Scientist: The target is a Staphylococcus sigma-70 family RNA polymerase sigma factor, possibly a single domain: MRYDKATVKEFILNYHKTINSSDAYNEDIDIDDFFNVNDQAETHDIDNNIEESIFYNELEAVVERVATEKEHNLFLLLCNGVSFEKAGSIFGVKEARAKQMLNKLLDKLELV
The starting minibinder is: MRELIRLLRRLRRIVPTGSRREILESIEEIIDEARARGDRRAVDILQFMYDTLEEGGGRSRRLVAVLLRIMLDQLEEEERAAQ

Structure prediction before any mutation:
Amino acid sequence: MRYDKATVKEFILNYHKTINSSDAYNEDIDIDDFFNVNDQAETHDIDNNIEESIFYNELEAVVERVATEKEHNLFLLLCNGVSFEKAGSIFGVKEARAKQMLNKLLDKLELV
Amino acid sequence: MRELIRLLRRLRRIVPTGSRREILESIEEIIDEARARGDRRAVDILQFMYDTLEEGGGRSRRLVAVLLRIMLDQLEEEERAAQ
Repeated sequence: MRYDKATVKEFILNYHKTINSSDAYNEDIDIDDFFNVNDQAETHDIDNNIEESIFYNELEAVVERVATEKEHNLFLLLCNGVSFEKAGSIFGVKEARAKQMLNKLLDKLELV
Repeated sequence: MRELIRLLRRLRRIVPTGSRREILESIEEIIDEARARGDRRAVDILQFMYDTLEEGGGRSRRLVAVLLRIMLDQLEEEERAAQ
């Protein structure tokens, strides 16, 4: 099974943990903050996250193809660490509805 | 509603390359516009963008870009429906 529901769900809900450690060093250094900081940013070793990035890119491309616009946006929010409660607030729906939206997306991905 | 959409489109253009300070200042301007309109939901999302970027985690710009996409999709759809 290419996209097992449990495996994909676990990936989506935990992806932010691996990317936050690798992206913080390279994307958030502001030129103004750079001149005000006396130490170089301590970085985690980011070279071990390549396989997760490849899987993410493949998964996101499939999501873009098969999901509704709201489901795709939910995918993006969850992959960035936004809670179901906050995602629901952003869409104007209850937390339980946001969880149902993810489950529908997972069903679609399982059929791919 | 046109002014809010215009400001959000401008923010979308600066998020990839602007300084964090420039982006935060733009978000503050948009919050003022959303408050003037009484759009509480827009204010809440914009405040979340601000807090996310101010905290400065490794995904902060990407999450701001996602939130902008969602806000623009919602507001542009509302604008079309009103015509």
How does it sit?

Colleague: Binder helix 4 lays L63, V66, L67 and I70 across target L76, L77, N80, V82, I90 and F91. Helix 3 adds I45 and F48, while binder R20, R21 and R59 pair with target aspartates. Every structure and outcome here is computed, not measured.

Scientist: Does the first trial, R41H+G57P+R59N, reduce affinity?

Colleague: No, predicted affinity increases, making this the current lead. In helix 3, H41 keeps the hydrogen bond to target I90's backbone and adds packing there. Loop residue N59 gives up a salt bridge with target D23 but bonds to target N80's backbone, while P57 only grazes the target. The pose shifts, and the three share the credit.

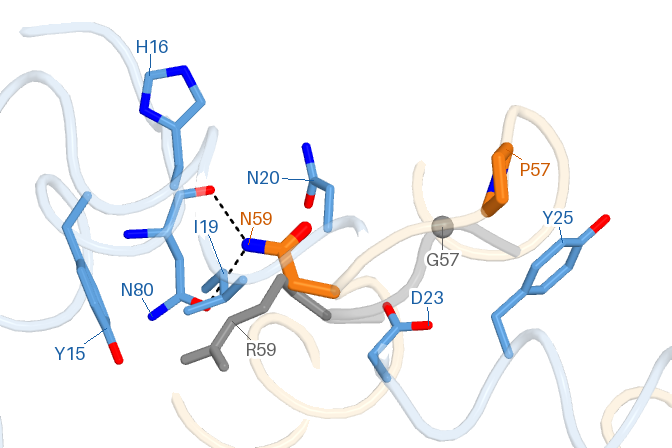
R59N and G57P near target I19, N20, D23 and N80, with old side chains gray, new ones orange and target residues blue. Dashes in these pictures mark polar contacts in a single prediction; only those that persist from model to model count as bonds in the text.

Scientist: Does binding go down with S60T+L63I?

Colleague: Yes, predicted binding falls. Binder position 60 has no steady contact either way. I63 still touches target N80 and V82 and adds L77, but the pose shifts and binder R69 leaves target L76. Isoleucine's branching may fit this helix less well.

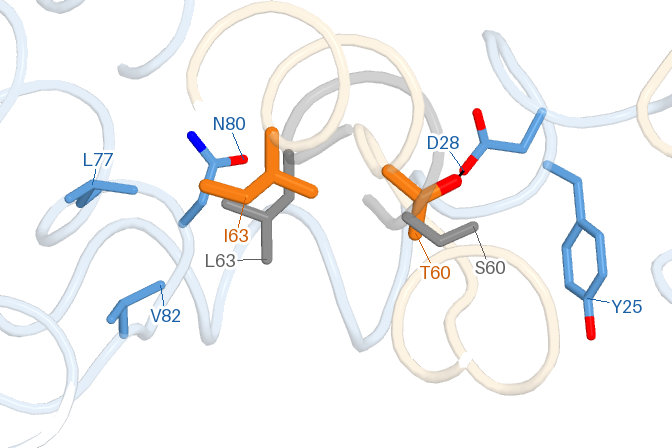
L63I and S60T with target L77, N80 and V82.

Scientist: Is G58L+Q74L stronger or weaker?

Colleague: Weaker, by prediction. Loop residue L58 merely brushes the target. Leucine at 74 cannot make glutamine's hydrogen bond to target I90's backbone, a plausible cost, and binder I70 also slips off I90.

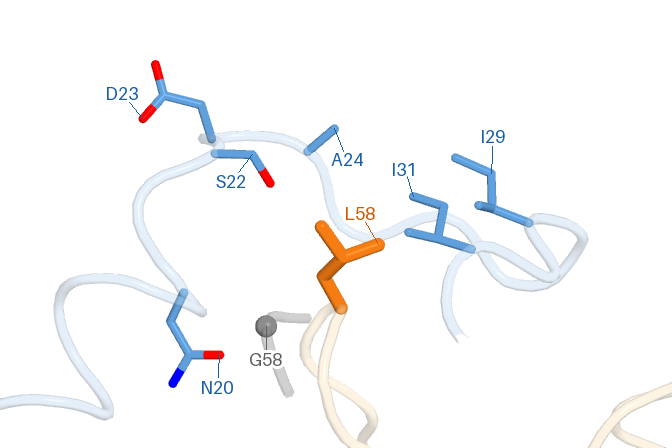
G58L near target N20, D23 and A24.

Scientist: Suppose G18A+D73A were present. Would the binder be poorer?

Colleague: No, it is predicted to be better, and becomes the current lead. Binder D73 sits close to target E69, so alanine probably relieves repulsion between negative charges. Loop residue A18 has no steady contact, though its contribution cannot be separated.

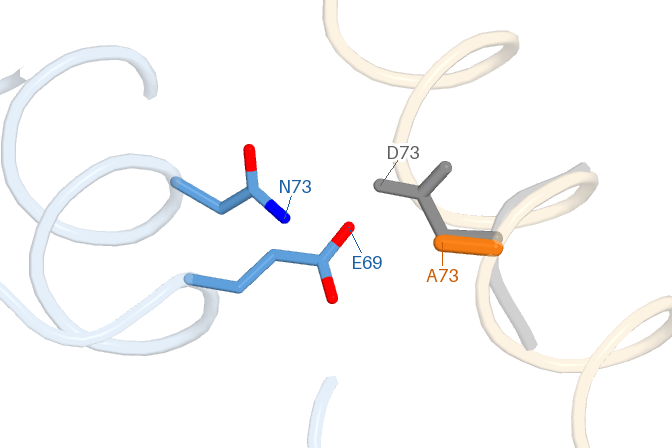
D73A beside target E69 and N73.

Scientist: Should F48V+G58K+A73V go into affinity maturation?

Colleague: No, it is expected to undermine binding. Binder F48 spans target V82, K86 and I90, whereas the smaller valine reaches only K86. That loss may outweigh V73's new packing against target E69. K58 makes only glancing contact, and the pose shifts.

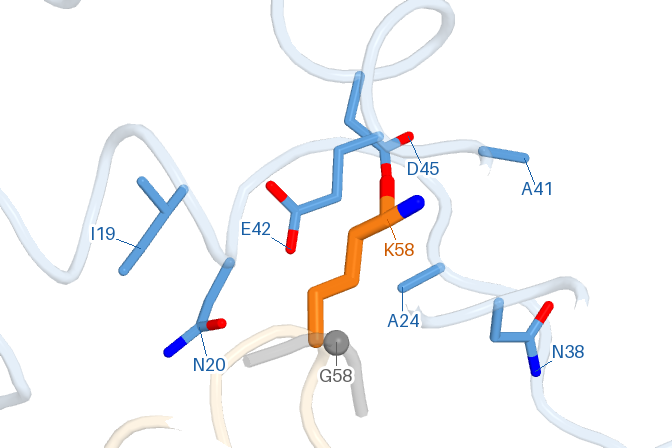
G58K near target I19, N20 and A24, with the old binder laid onto the new pose.

Scientist: Does D44E+R69V reduce affinity?

Colleague: Yes, modelled affinity decreases. Binder position 44 hardly touches the target either way. Binder R69 hydrogen-bonds to target H72 and N73 and lies against L76. Valine keeps none of this, which may contribute.

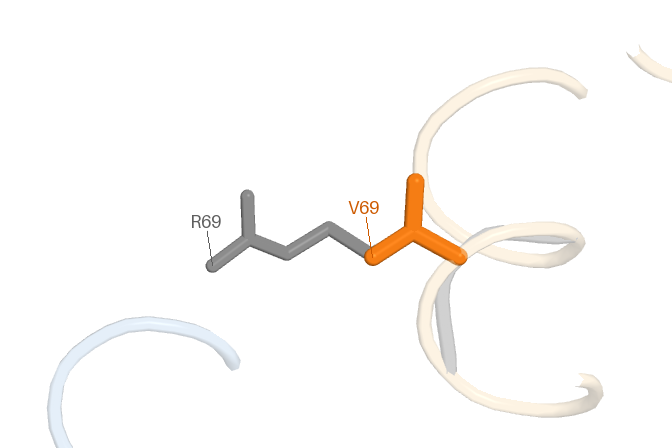
R69V, with the old binder laid onto the new pose and no target residue close enough to draw.

Scientist: Is binding going down after G58A+S60A?

Colleague: No, predicted binding goes up, and this is now the current lead. Neither alanine makes a firm contact, but binder N59, between them, gains a hydrogen bond to target N80. They may steady the loop and the start of helix 4.

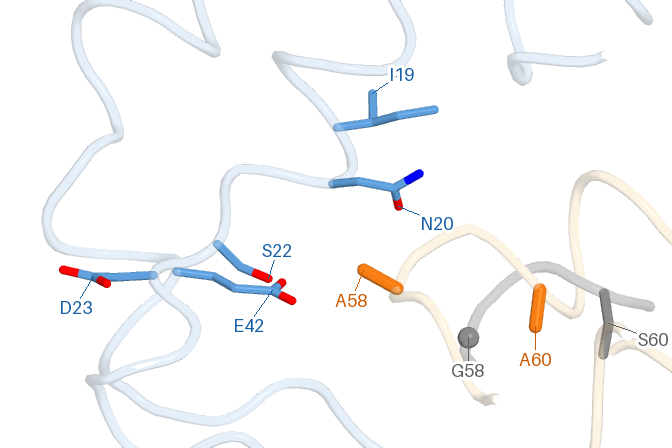
G58A and S60A near target I19, N20 and D23.

Scientist: Would you call S19I+R20Y stronger or weaker?

Colleague: Neither; predicted binding is comparable, so the current lead stays. Binder R20 has already lost its starting contacts, and neither position steadily touches the target before or after.

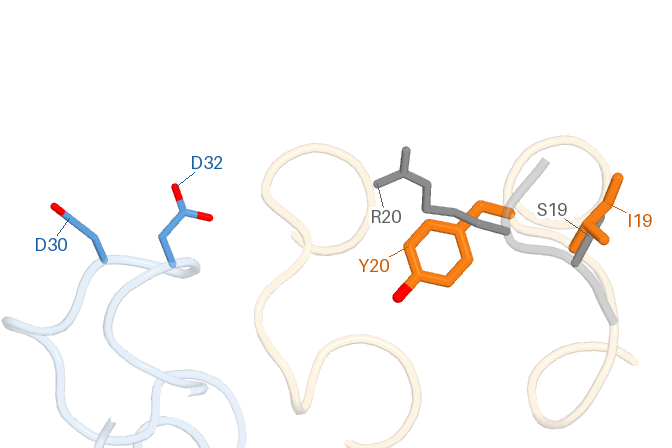
R20Y and S19I with target D30 and D32.

Scientist: Would F48Q+R69E make a poorer binder?

Colleague: Yes, according to the prediction. Binder Q48 keeps target K86 but loses hydrophobic V82. Glutamate at binder position 69 loses the arginine's contacts with target H72, N73 and L76. Either loss could matter.

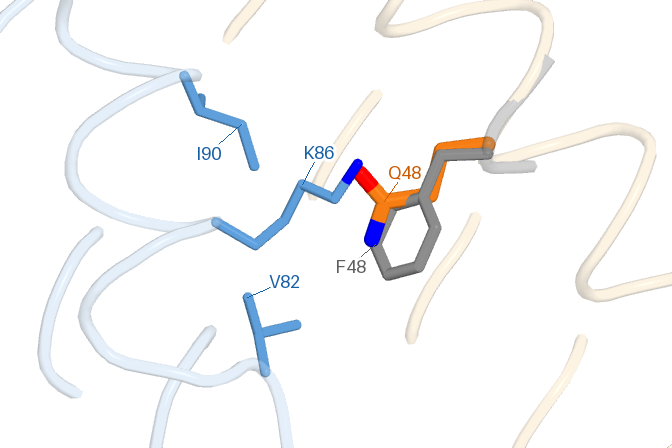
F48Q beside target V82, K86 and I90.

Scientist: Should F48L+L63D+L67R go forward?

Colleague: No, predicted binding drops sharply, and no reliable pose emerges. In the current lead, binder L63 rests on target N80 and V82, and L67 on I90. Placing charges on that largely hydrophobic surface is probably costly, though F48L may contribute too.

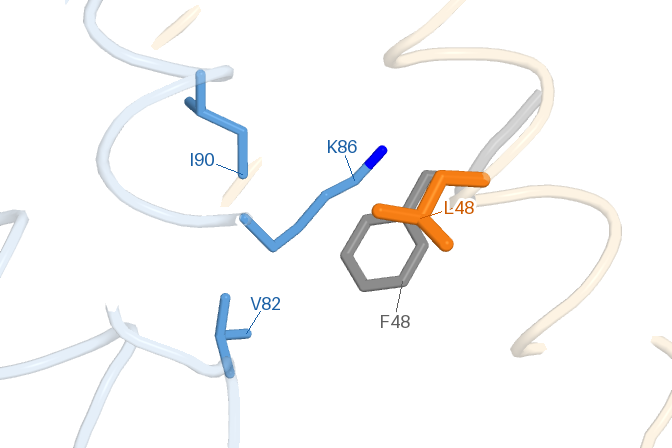
F48L near target V82, K86 and I90, with the variant laid onto the earlier design's pose.

Scientist: Does R61Y+I70R reduce affinity?

Colleague: Yes, computed affinity falls steeply. Binder I70 nestles among target N73, L77, I90 and F91. Arginine instead reaches target E64, H72 and L76 in a shifted pose, and binder H41 loses target I90. Its new salt bridge, plus binder Y61 touching target I31, apparently cannot replace that hydrophobic fit.

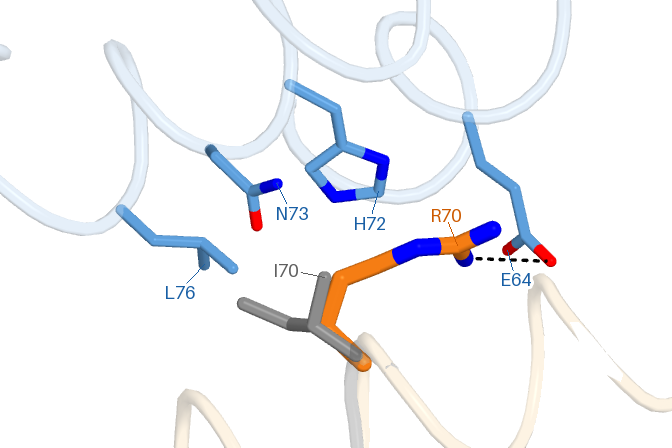
I70R with target E64, H72, N73 and L76, with the old binder laid onto the new pose.

Scientist: Does binding go down with R61H+R62L?

Colleague: Yes, in the model. In helix 4, H61 has no steady contact and L62 gains packing on target N80. However, binder N59 loses its backbone hydrogen bond to target N20, and binder R69 its bond to H72, so the harm may be indirect.

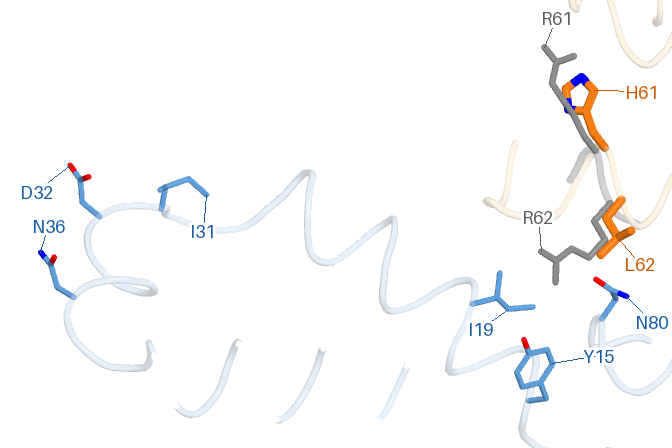
R62L and R61H near target I19 and N80.

Scientist: Is A18Q+A58T stronger or weaker?

Colleague: Neither; the prediction is about level, and the current lead stands. Binder Q18 makes no steady contact, while T58 settles against target N20 without evident benefit.

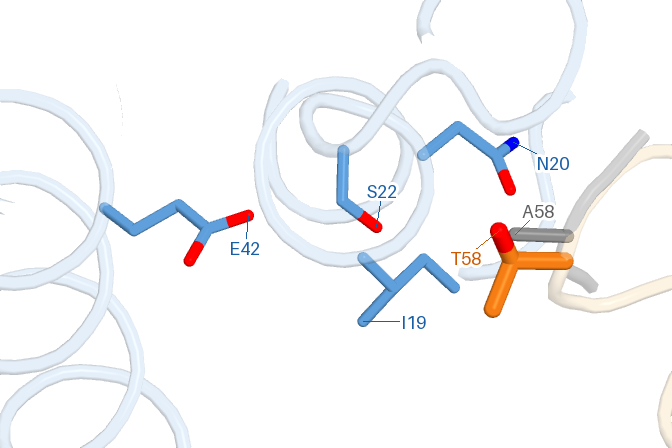
A58T beside target I19 and N20.

Scientist: Suppose we had N59Q+R61Q+R62T. Would the binder be poorer?

Colleague: Yes, it is expected to be. Binder N59 links target N20 and N80 through hydrogen bonds. The longer glutamine contacts target I19 and D23 instead, suggesting that reach matters here. Q61 and T62 make little or no contact but could share the blame.

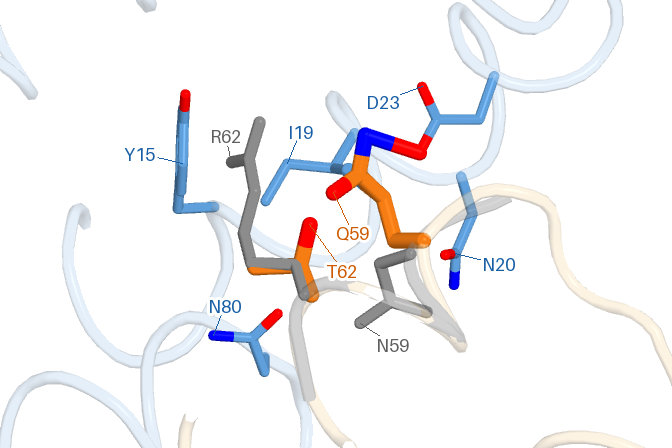
N59Q and R62T with target I19, N20, D23 and N80.

Scientist: Should F48Y+R69D go into affinity maturation?

Colleague: It is optional; predicted binding is about unchanged, so the current lead stays. Binder Y48 preserves aromatic packing on target V82 and K86. D69 loses the arginine's contacts, so either those are dispensable or tyrosine compensates. The contacts alone do not explain it.

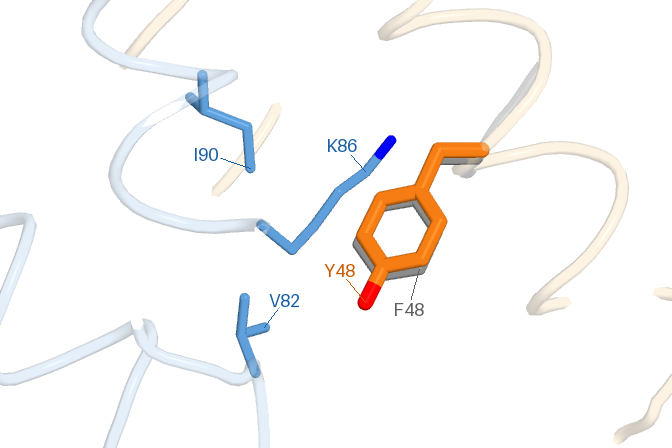
F48Y beside target V82, K86 and I90.

Scientist: Does S19Y+I70F reduce affinity?

Colleague: Yes, predicted affinity decreases greatly. Binder Y19 has no steady contact. F70 keeps target I90 and F91 but loses N73 and L77, and binder Q74 loses its bond to I90's backbone. The ring probably fits poorly, despite being hydrophobic.

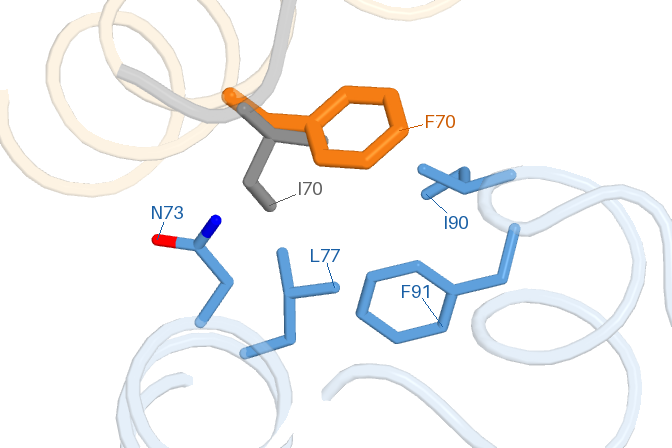
I70F among target N73, L77, I90 and F91.

Scientist: Which design is best overall?

Colleague: The one carrying G18A+R41H+G57P+G58A+R59N+S60A+D73A, predicted to bind far better than the start, with a confidently modelled interface: MRELIRLLRRLRRIVPTASRREILESIEEIIDEARARGDRHAVDILQFMYDTLEEGPANARRLVAVLLRIMLAQLEEEERAAQ

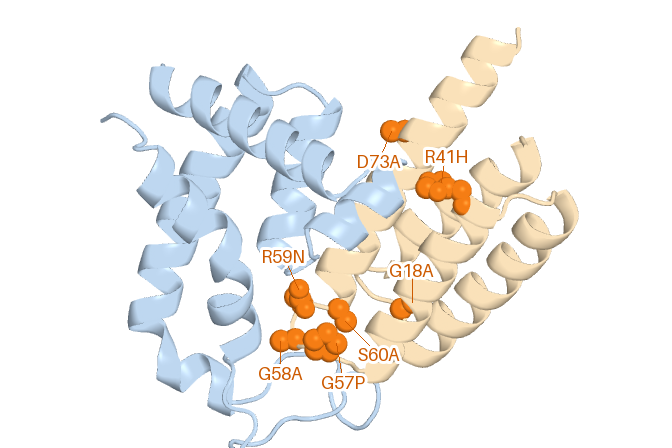
The final complex, with the target pale blue, the binder pale orange and side chains that differ from the start as orange spheres.

Scientist: What does this target want from a binder?

Colleague: The predictions favor hydrophobic side chains over target L76, L77, V82, I90 and F91: isoleucine at binder 45 and 70, leucine at 63 and 67, valine at 66 and an aromatic ring at 48. Around these, they favor binder H41 and Q74 bonding to target I90's backbone, and binder N59, flanked by alanines, linking target N20 and N80. Arginine at binder 69 is a reasonable choice but appears replaceable.

They disfavor charges at binder 63, 67 and 70, a bulky ring at 70, valine or glutamine at 48, and an acid at 73 facing target E69. Because these substitutions come in groups, each preference remains an inference.